Engineer: The target's only tryptophan sits on a helix at the site in question. The protein is a LacI family DNA-binding transcriptional regulator from an unclassified Microbacterium, possibly just one domain, and the binder is an antibody Fv.

Target: MSGERAPTIEDVATAAHVSRSTVSRVINHDPRVSFAVWEAVTRAIQELAYIPDPSAQALARRRGAAPGAEPDAGPV

Starting design: VH: DVQLQESGPGLVKPSQSLSLTCTVTGYSITSEGGKNWIRQFPGNKLEWMGYIYWDGSTAYNPSLKSRISITRDTSKNQFFLQLNSVTTEDTATYYCAISTVITDYWGQGTLVTVSA VL: DIVLTQSPTIMSVSPGEKVTLTCSASSSSLSHFLYWYQQKPGSSPKVWIYSTSNLASGVPARFSGSGSGTSYSLTISSMEAEDAASYFCLQTQSTPWTFGGGTKLELK

Here is the predicted structure of the unmutated complex.
């Protein structure tokens, strides 16, 4: 099982003893995350060789989500 | 296997707009990690131009102010740079990159020359 | 903006010598928001050290990173020919993210 499937963000969260949302904050460089949490999460990411790469199926589901998809990114 | 590839014109005239596309394979641009544009000037100085986040929100280098726009097309897994009113000082190698906490994925870069 | 200063611009070292490259921040403690990139001619930059002191995947153990406050270092315990490259520091504590000017490390 381990090493035969791609690690998930949940696997990182479990290994680091934090929530999934905390892992996401670390990945996105959120400065509010404590150093201890940052270190635990980055160690777990490295040890698991985690790549934050949701499948094409997850991308397809997100594209089909309700209106109110991604905001206009242009300056206005 | 994550790959990023920049594409767009290599020559742009002053006062025109520079438009580049980053095509991403092996990584969803709706995933965590910043989707960045970075340029490297002659003389090797690197400048972060801005990013677009997984949720579509953006941040830009104030040095580029109202000249820059970063957008994306999630159905094509692409993100884009537009830089308006270019001058010869915008001549650089332009990189797209996806930044995470322990690793980055960079394109090979594309040279854009701004010349009359 | 946080200005990162790397000096000198070029450093020449002999094989086997210890190398220390420095990166100084203008006004802010960067903590774990300091990265080092290696770039060889014709290639894009690669993350070499993340979060001040952690080696990116595949980076040889002769590299190390350290620092706190406004002062950060990349160290090579014993210079090898393949280490000749330009090294840039980057801060991600606040936008705009800013790079240092780089140090070109050459083999004597």
């Amino acid at each position: 099982m381990s090493g035969e499937r791609a690690p998930t963000i949940e696997d990182v969260a479990t290994a680091a003893h934090v929530s999934r949302s905390t892992v996401s904050r670390v990945i996105n460089h959120d400065p509010r995350v404590s150093f201890a949490v940052w270190e635990a999460v980055t160690r777990a990411i490295q040890e698991l060789a985690y790549i934050p790469d949701p499948s094409a199926q997850a991308l397809a589901r997100r594209r089909g989500a309700a209106p109110g998809a991604e905001p206009d990114a242009g300056p206005v | 296997d994550v790959q990023l590839q920049e594409s767009g014109p290599g020559l742009v005239k002053p006062s025109q707009s520079l438009s580049l596309t980053c095509t991403v394979t092996g990584y969803s641009i709706t995933s965590e990690g910043g989707k960045n544009w970075i340029r490297q000037f002659p003389g090797n100085k690197l400048e972060w131009m801005g990013y677009i986040y997984w949720d579509g929100s953006t941040a830009y280098n104030p040095s580029l102010k109202s000249r820059i726009s970063i957008t994306r097309d999630t159905s094509k897994n692409q993100f884009f740079l537009q830089l308006n009113s270019v001058t010869t000082e915008d001549t650089a190698t332009y990189y797209c990159a996806i930044s995470t906490v322990i690793t980055d994925y960079w394109g090979q870069g594309t040279l854009v020359t701004v010349s009359a | 903006d946080i200005v990162l200063t790397q000096s000198p611009t070029i450093m020449s070292v002999s094989p086997g010598e210890k190398v220390t490259l420095t990166c100084s921040a203008s006004s802010s403690s960067l903590s774990h928001f300091l990265y080092w990139y290696q770039q060889k001619p014709g290639s894009s930059p690669k993350v070499w050290i993340y979060s001040t002191s952690n080696l990116a995947s595949g980076v040889p153990a002769r590299f190390s990173g350290s620092g706190s406050g406004t002062s950060y270092s990349l160290t090579i315990s014993s210079m090898e020919a393949e280490d000749a490259a330009s090294y840039f520091c980057l801060q991600t504590q606040s936008t705009p993210w800013t790079f240092g000017g780089g140090t070109k490390l050459e083999l004597k």

Analyst: Structures and binding changes alike are computed from modelled interfaces, not measured. Numbering is sequential along each chain. Binder residues carry VH or VL, and the rest are the target's.

Engineer: The starting design has no reliable pose, so VH S99 in CDR-H3 has no known contacts. Does VH S99G weaken or strengthen its grip?

Analyst: It weakens the predicted grip. There is still no reliable pose, so contacts cannot explain why.

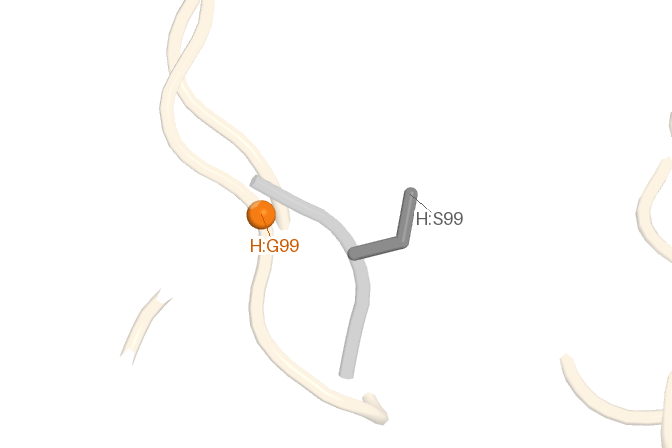
VH S99G, with no target residue near enough to draw; close-ups show the old side chain gray, the new orange and target residues blue. Dashes in these pictures mark polar contacts in a single prediction; the text goes by what most predictions agree on, which may be fewer bonds.

Engineer: VL F33 in CDR-L1 has no known contacts either. With VL F33R, is binding predicted to drop?

Analyst: No, it is predicted to rise sharply. A pose emerges, with the arginine hydrogen-bonding to the backbone of H29, D30 and V33 and lying against P31 and W38. Its guanidinium group probably anchors this target loop through its carbonyls, which phenylalanine cannot do. This becomes the parent sequence, the best so far and the base for the next step.

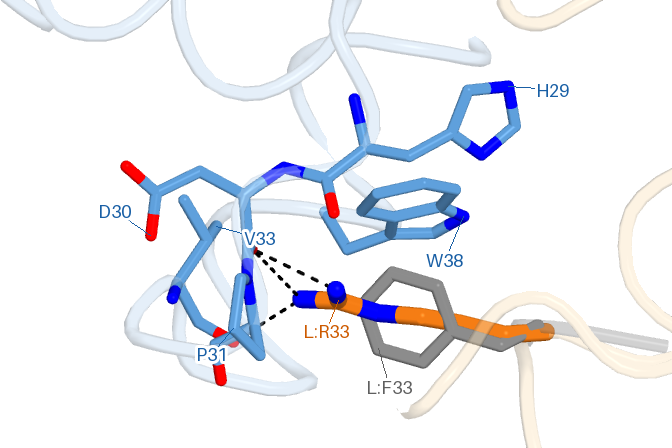
VL F33R beside target H29, D30, P31, V33 and W38, with the old binder laid onto the new pose.

Engineer: VH Y27 in CDR-H1 rests against D53 and A56. Is the binder worse after VH Y27M?

Analyst: Yes, it is predicted to bind far worse, and the pose becomes uncertain. A flexible methionine may not brace the loop as the flat ring does.

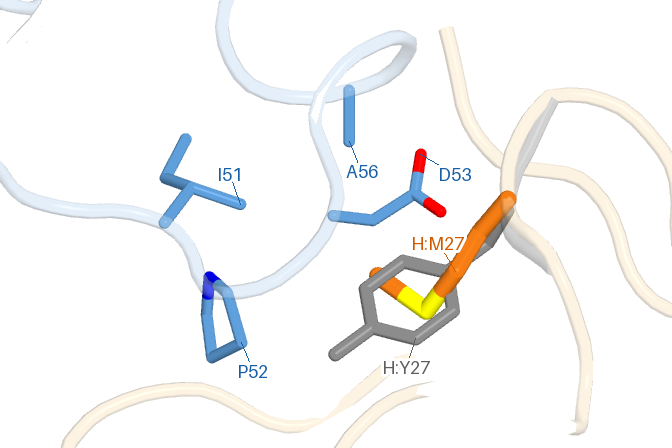
VH Y27M, laid onto the earlier pose, near target I51, P52, D53 and A56.

Engineer: VH I102 in CDR-H3 nestles against I45 and Q46. Would VH I102F make the binder better?

Analyst: Probably not; the prediction looks much worse, with no dependable pose. The ring may be too bulky beside this helix.

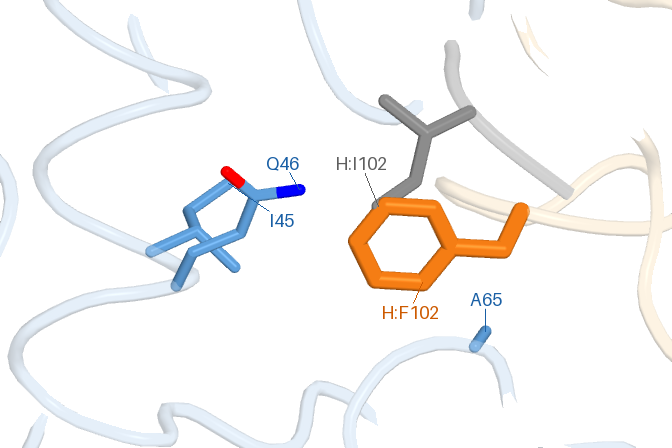
VH I102F near target I45, Q46 and A65.

Engineer: VL H32 in CDR-L1 contacts F35 and W38. Does VL H32N enhance affinity over the parent sequence?

Analyst: Yes, predicted affinity is enhanced, and the mutation is kept. Asparagine retains only F35, but VH V101 gains contact with I27 and I45. The smaller side chain may let CDR-H3 settle closer.

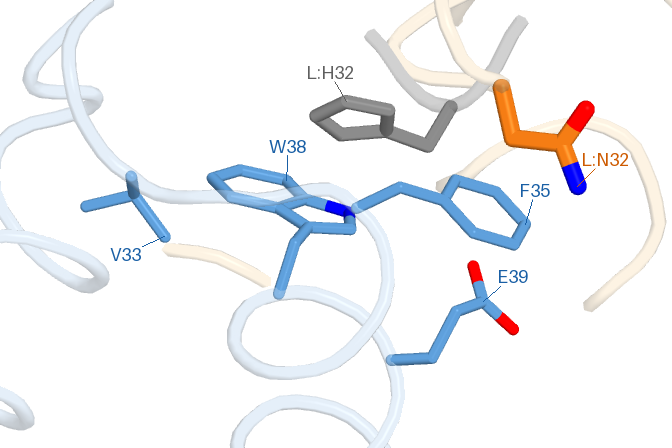
VL H32N near target V33, F35, W38 and E39.

Engineer: VH T100 in CDR-H3 touches P52 and makes a backbone hydrogen bond to H29. Does VH T100Y improve or worsen binding?

Analyst: It greatly worsens predicted binding. The tyrosine reaches target I27, I45, Y50, I51 and P52 and bonds to the backbone of that Y50. But the pose shifts, VH Y27 leaves A56, and VH S28 and VH S31 lose their bonds to D53. Fitting the ring seems to dislodge CDR-H1.

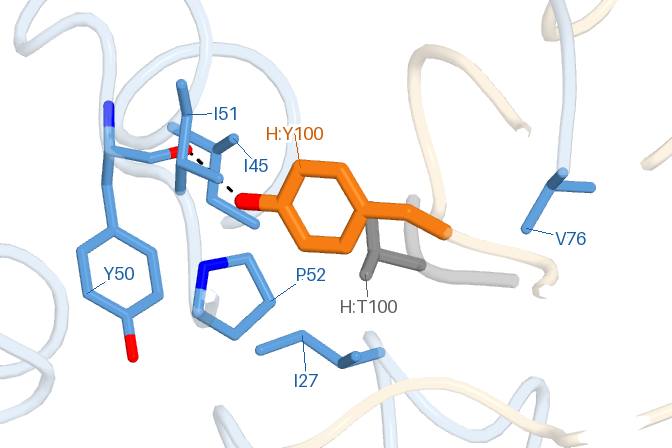
VH T100Y near target I27, I45, Y50, I51, P52 and V76.

Engineer: VL N32 now leans on F35. Does VL N32F weaken or strengthen the grip?

Analyst: It weakens the modelled grip considerably. The ring meets S34, F35 and W38, and VL R33 gains a bond to the P31 backbone. However, VH E32 loses N28 and P52, and VH V101 loses I45. Asparagine beats both rings here, suggesting that bulk holds VH away.

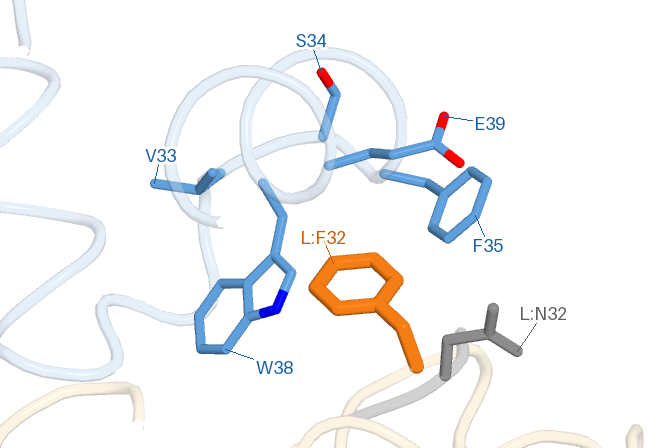
VL N32F near target V33, S34, F35, W38 and E39.

Engineer: VH G34 in CDR-H1 only grazes N28. With VH G34P, is binding predicted to drop?

Analyst: No, it is predicted to rise. Proline sits against N28 and H29, probably filling a gap while stiffening the binder's loop. It joins VL F33R and VL H32N in the parent sequence.

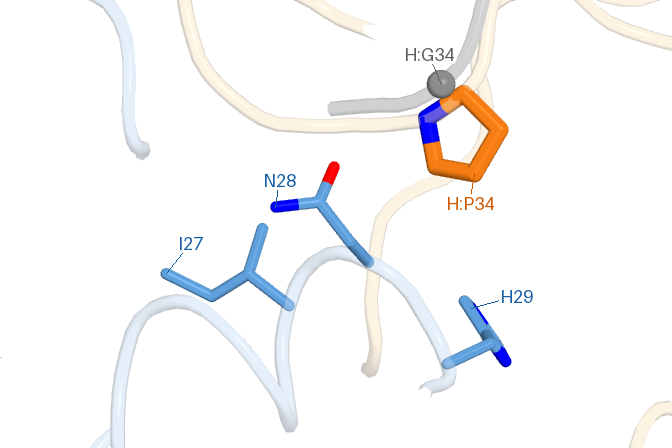
VH G34P near target I27, N28 and H29.

Engineer: In this parent sequence, VH T100 still contacts H29 and P52. Is the binder worse after VH T100Y here?

Analyst: Yes, it is predicted to bind worse, though the drop is smaller than before. The tyrosine makes the same contacts and the pose shifts again. VH S99 gains a backbone bond to H29, but VH Y27 trades D53 and A56 for P52, and VH D1 loses its salt bridge with R63. Displacement again seems to outweigh the extra packing.

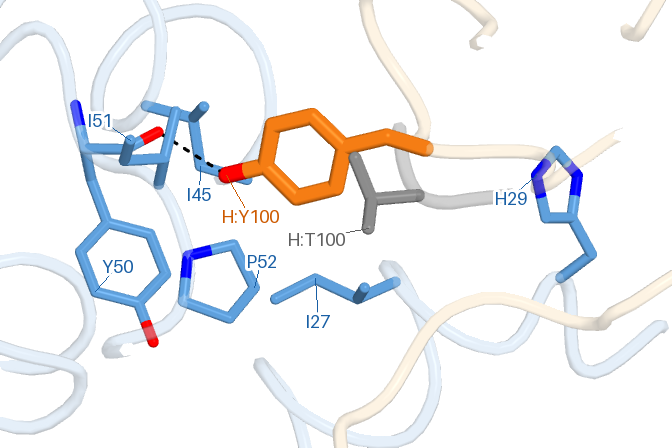
VH T100Y near target I27, H29, I45, Y50, I51 and P52.

Engineer: VL Y35 in CDR-L1 lies against H29. Would VL Y35S make the binder better?

Analyst: Probably not; it looks far worse in the model. Serine makes no lasting contact, VH Y27 leaves A56, and VH E32 loses its bond to N28. The ring likely forms a wall around H29 that serine is too short to replace.

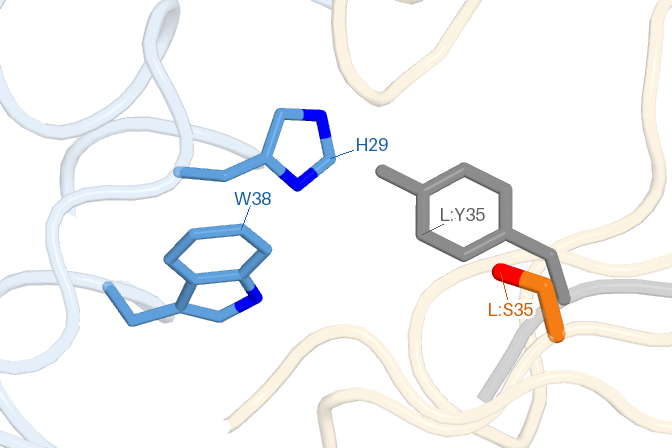
VL Y35S near target H29 and W38.

Engineer: The framework residue VL Y50 touches T42 and hydrogen-bonds to Q46. Does VL Y50L enhance affinity?

Analyst: No, predicted affinity is much diminished. Leucine loses both contacts, presumably for lack of reach and a hydroxyl. The pose moves, giving CDR-H3 new contacts with I27 and P52 but costing CDR-H1 contacts with S24, D53 and A56.

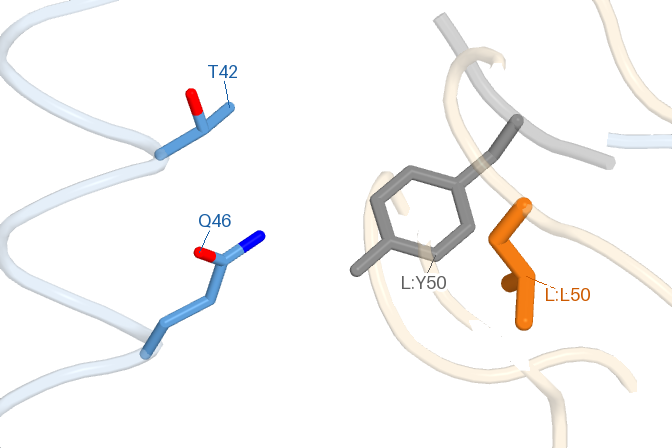
VL Y50L near target T42 and Q46.

Engineer: VH I102 currently sits against I45. Does VH I102T improve or worsen binding?

Analyst: It worsens predicted binding markedly. Threonine only skims I45 and Q46, the pose shifts, and VH contacts with N28, A56 and R63 are lost. Since phenylalanine also fares badly, the spot seems to need a medium-sized, nonpolar side chain.

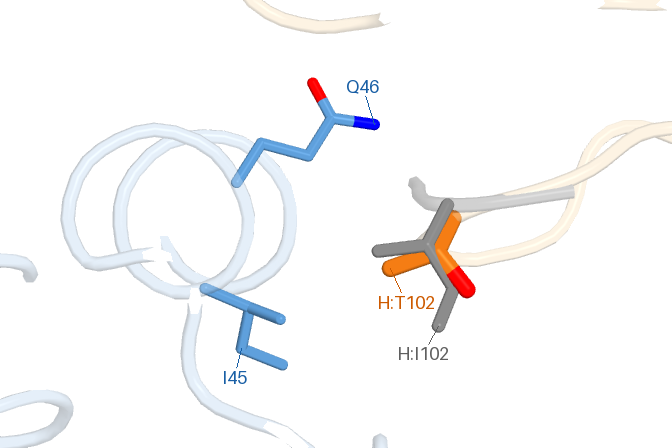
VH I102T near target I45 and Q46, with the old binder laid onto the new pose.

Engineer: VH Y105 in CDR-H3 just brushes I51 and A56. Does VH Y105A weaken or strengthen the grip?

Analyst: It severely weakens the predicted grip, leaving no trustworthy pose. Such faint contacts don't explain that; the ring may support the antibody's own loops.

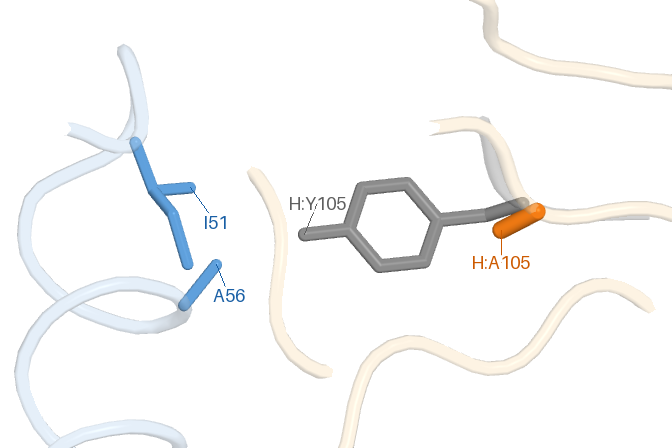
VH Y105A, laid onto the earlier pose, near target I51 and A56.

Engineer: VL R33 bonds to the backbone of H29, D30 and V33 and rests on W38. With VL R33E, is binding predicted to drop?

Analyst: Yes, it is predicted to drop steeply, and no clear pose remains. Like phenylalanine, glutamate cannot donate hydrogen bonds to those carbonyls, and D30 may repel it.

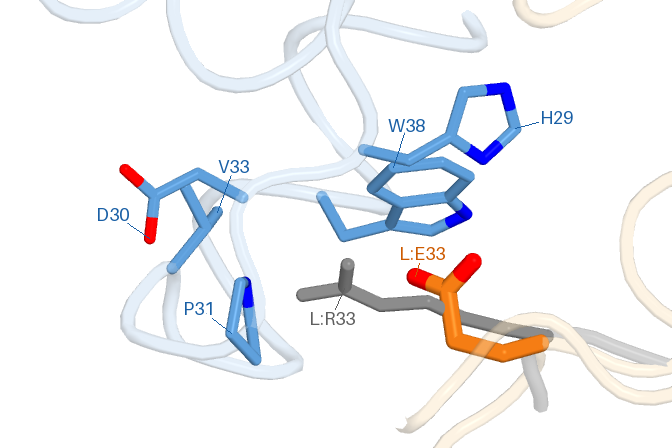
VL R33E, laid onto the earlier pose, near target H29, D30, P31, V33 and W38.

Engineer: VL T92 in CDR-L3 both touches and hydrogen-bonds to H29. Is the binder worse after VL T92L?

Analyst: Yes, it is predicted to bind much worse. Leucine hardly reaches H29, and VH T100 and VL R33 lose their bonds to it too. The small hydroxyl-bearing side chain probably positions the histidine for its other partners.

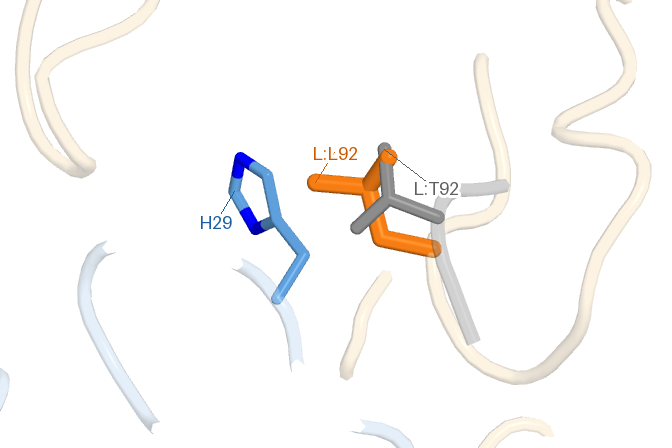
VL T92L near target H29.

Engineer: Which design comes out best overall?

Analyst: The one with VL F33R, VL H32N and VH G34P. It is predicted to bind far better than the start, with a moderately confident interface.

Final design: VH: DVQLQESGPGLVKPSQSLSLTCTVTGYSITSEGPKNWIRQFPGNKLEWMGYIYWDGSTAYNPSLKSRISITRDTSKNQFFLQLNSVTTEDTATYYCAISTVITDYWGQGTLVTVSA VL: DIVLTQSPTIMSVSPGEKVTLTCSASSSSLSNRLYWYQQKPGSSPKVWIYSTSNLASGVPARFSGSGSGTSYSLTISSMEAEDAASYFCLQTQSTPWTFGGGTKLELK

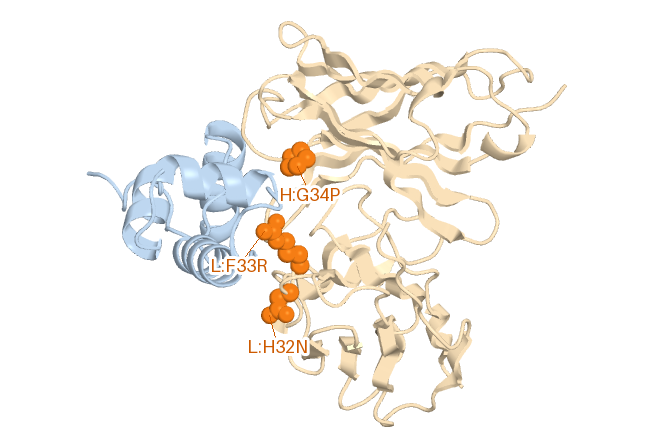
The whole final complex, with the target pale blue, the binder pale orange and side chains that differ from the start as orange spheres.

Engineer: What does this target want from a binder?

Analyst: The predictions favor a close hold on the H29 loop: arginine at VL 33 for its backbone, tyrosine at VL 35 and proline at VH 34 for packing, and threonines at VL 92 and VH 100 for hydrogen bonds. Along the W38 helix, they favor a small polar residue at VL 32, tyrosine at VL 50 and isoleucine at VH 102, with VH V101 packed alongside. They also favor tyrosines at VH 27, by D53 and A56, and at VH 105.

They disfavor acid at VL 33, rings at VL 32, VH 100 or VH 102, and trimming those tyrosines. Extra contacts at one position tend not to pay when they cost the binder its hold elsewhere.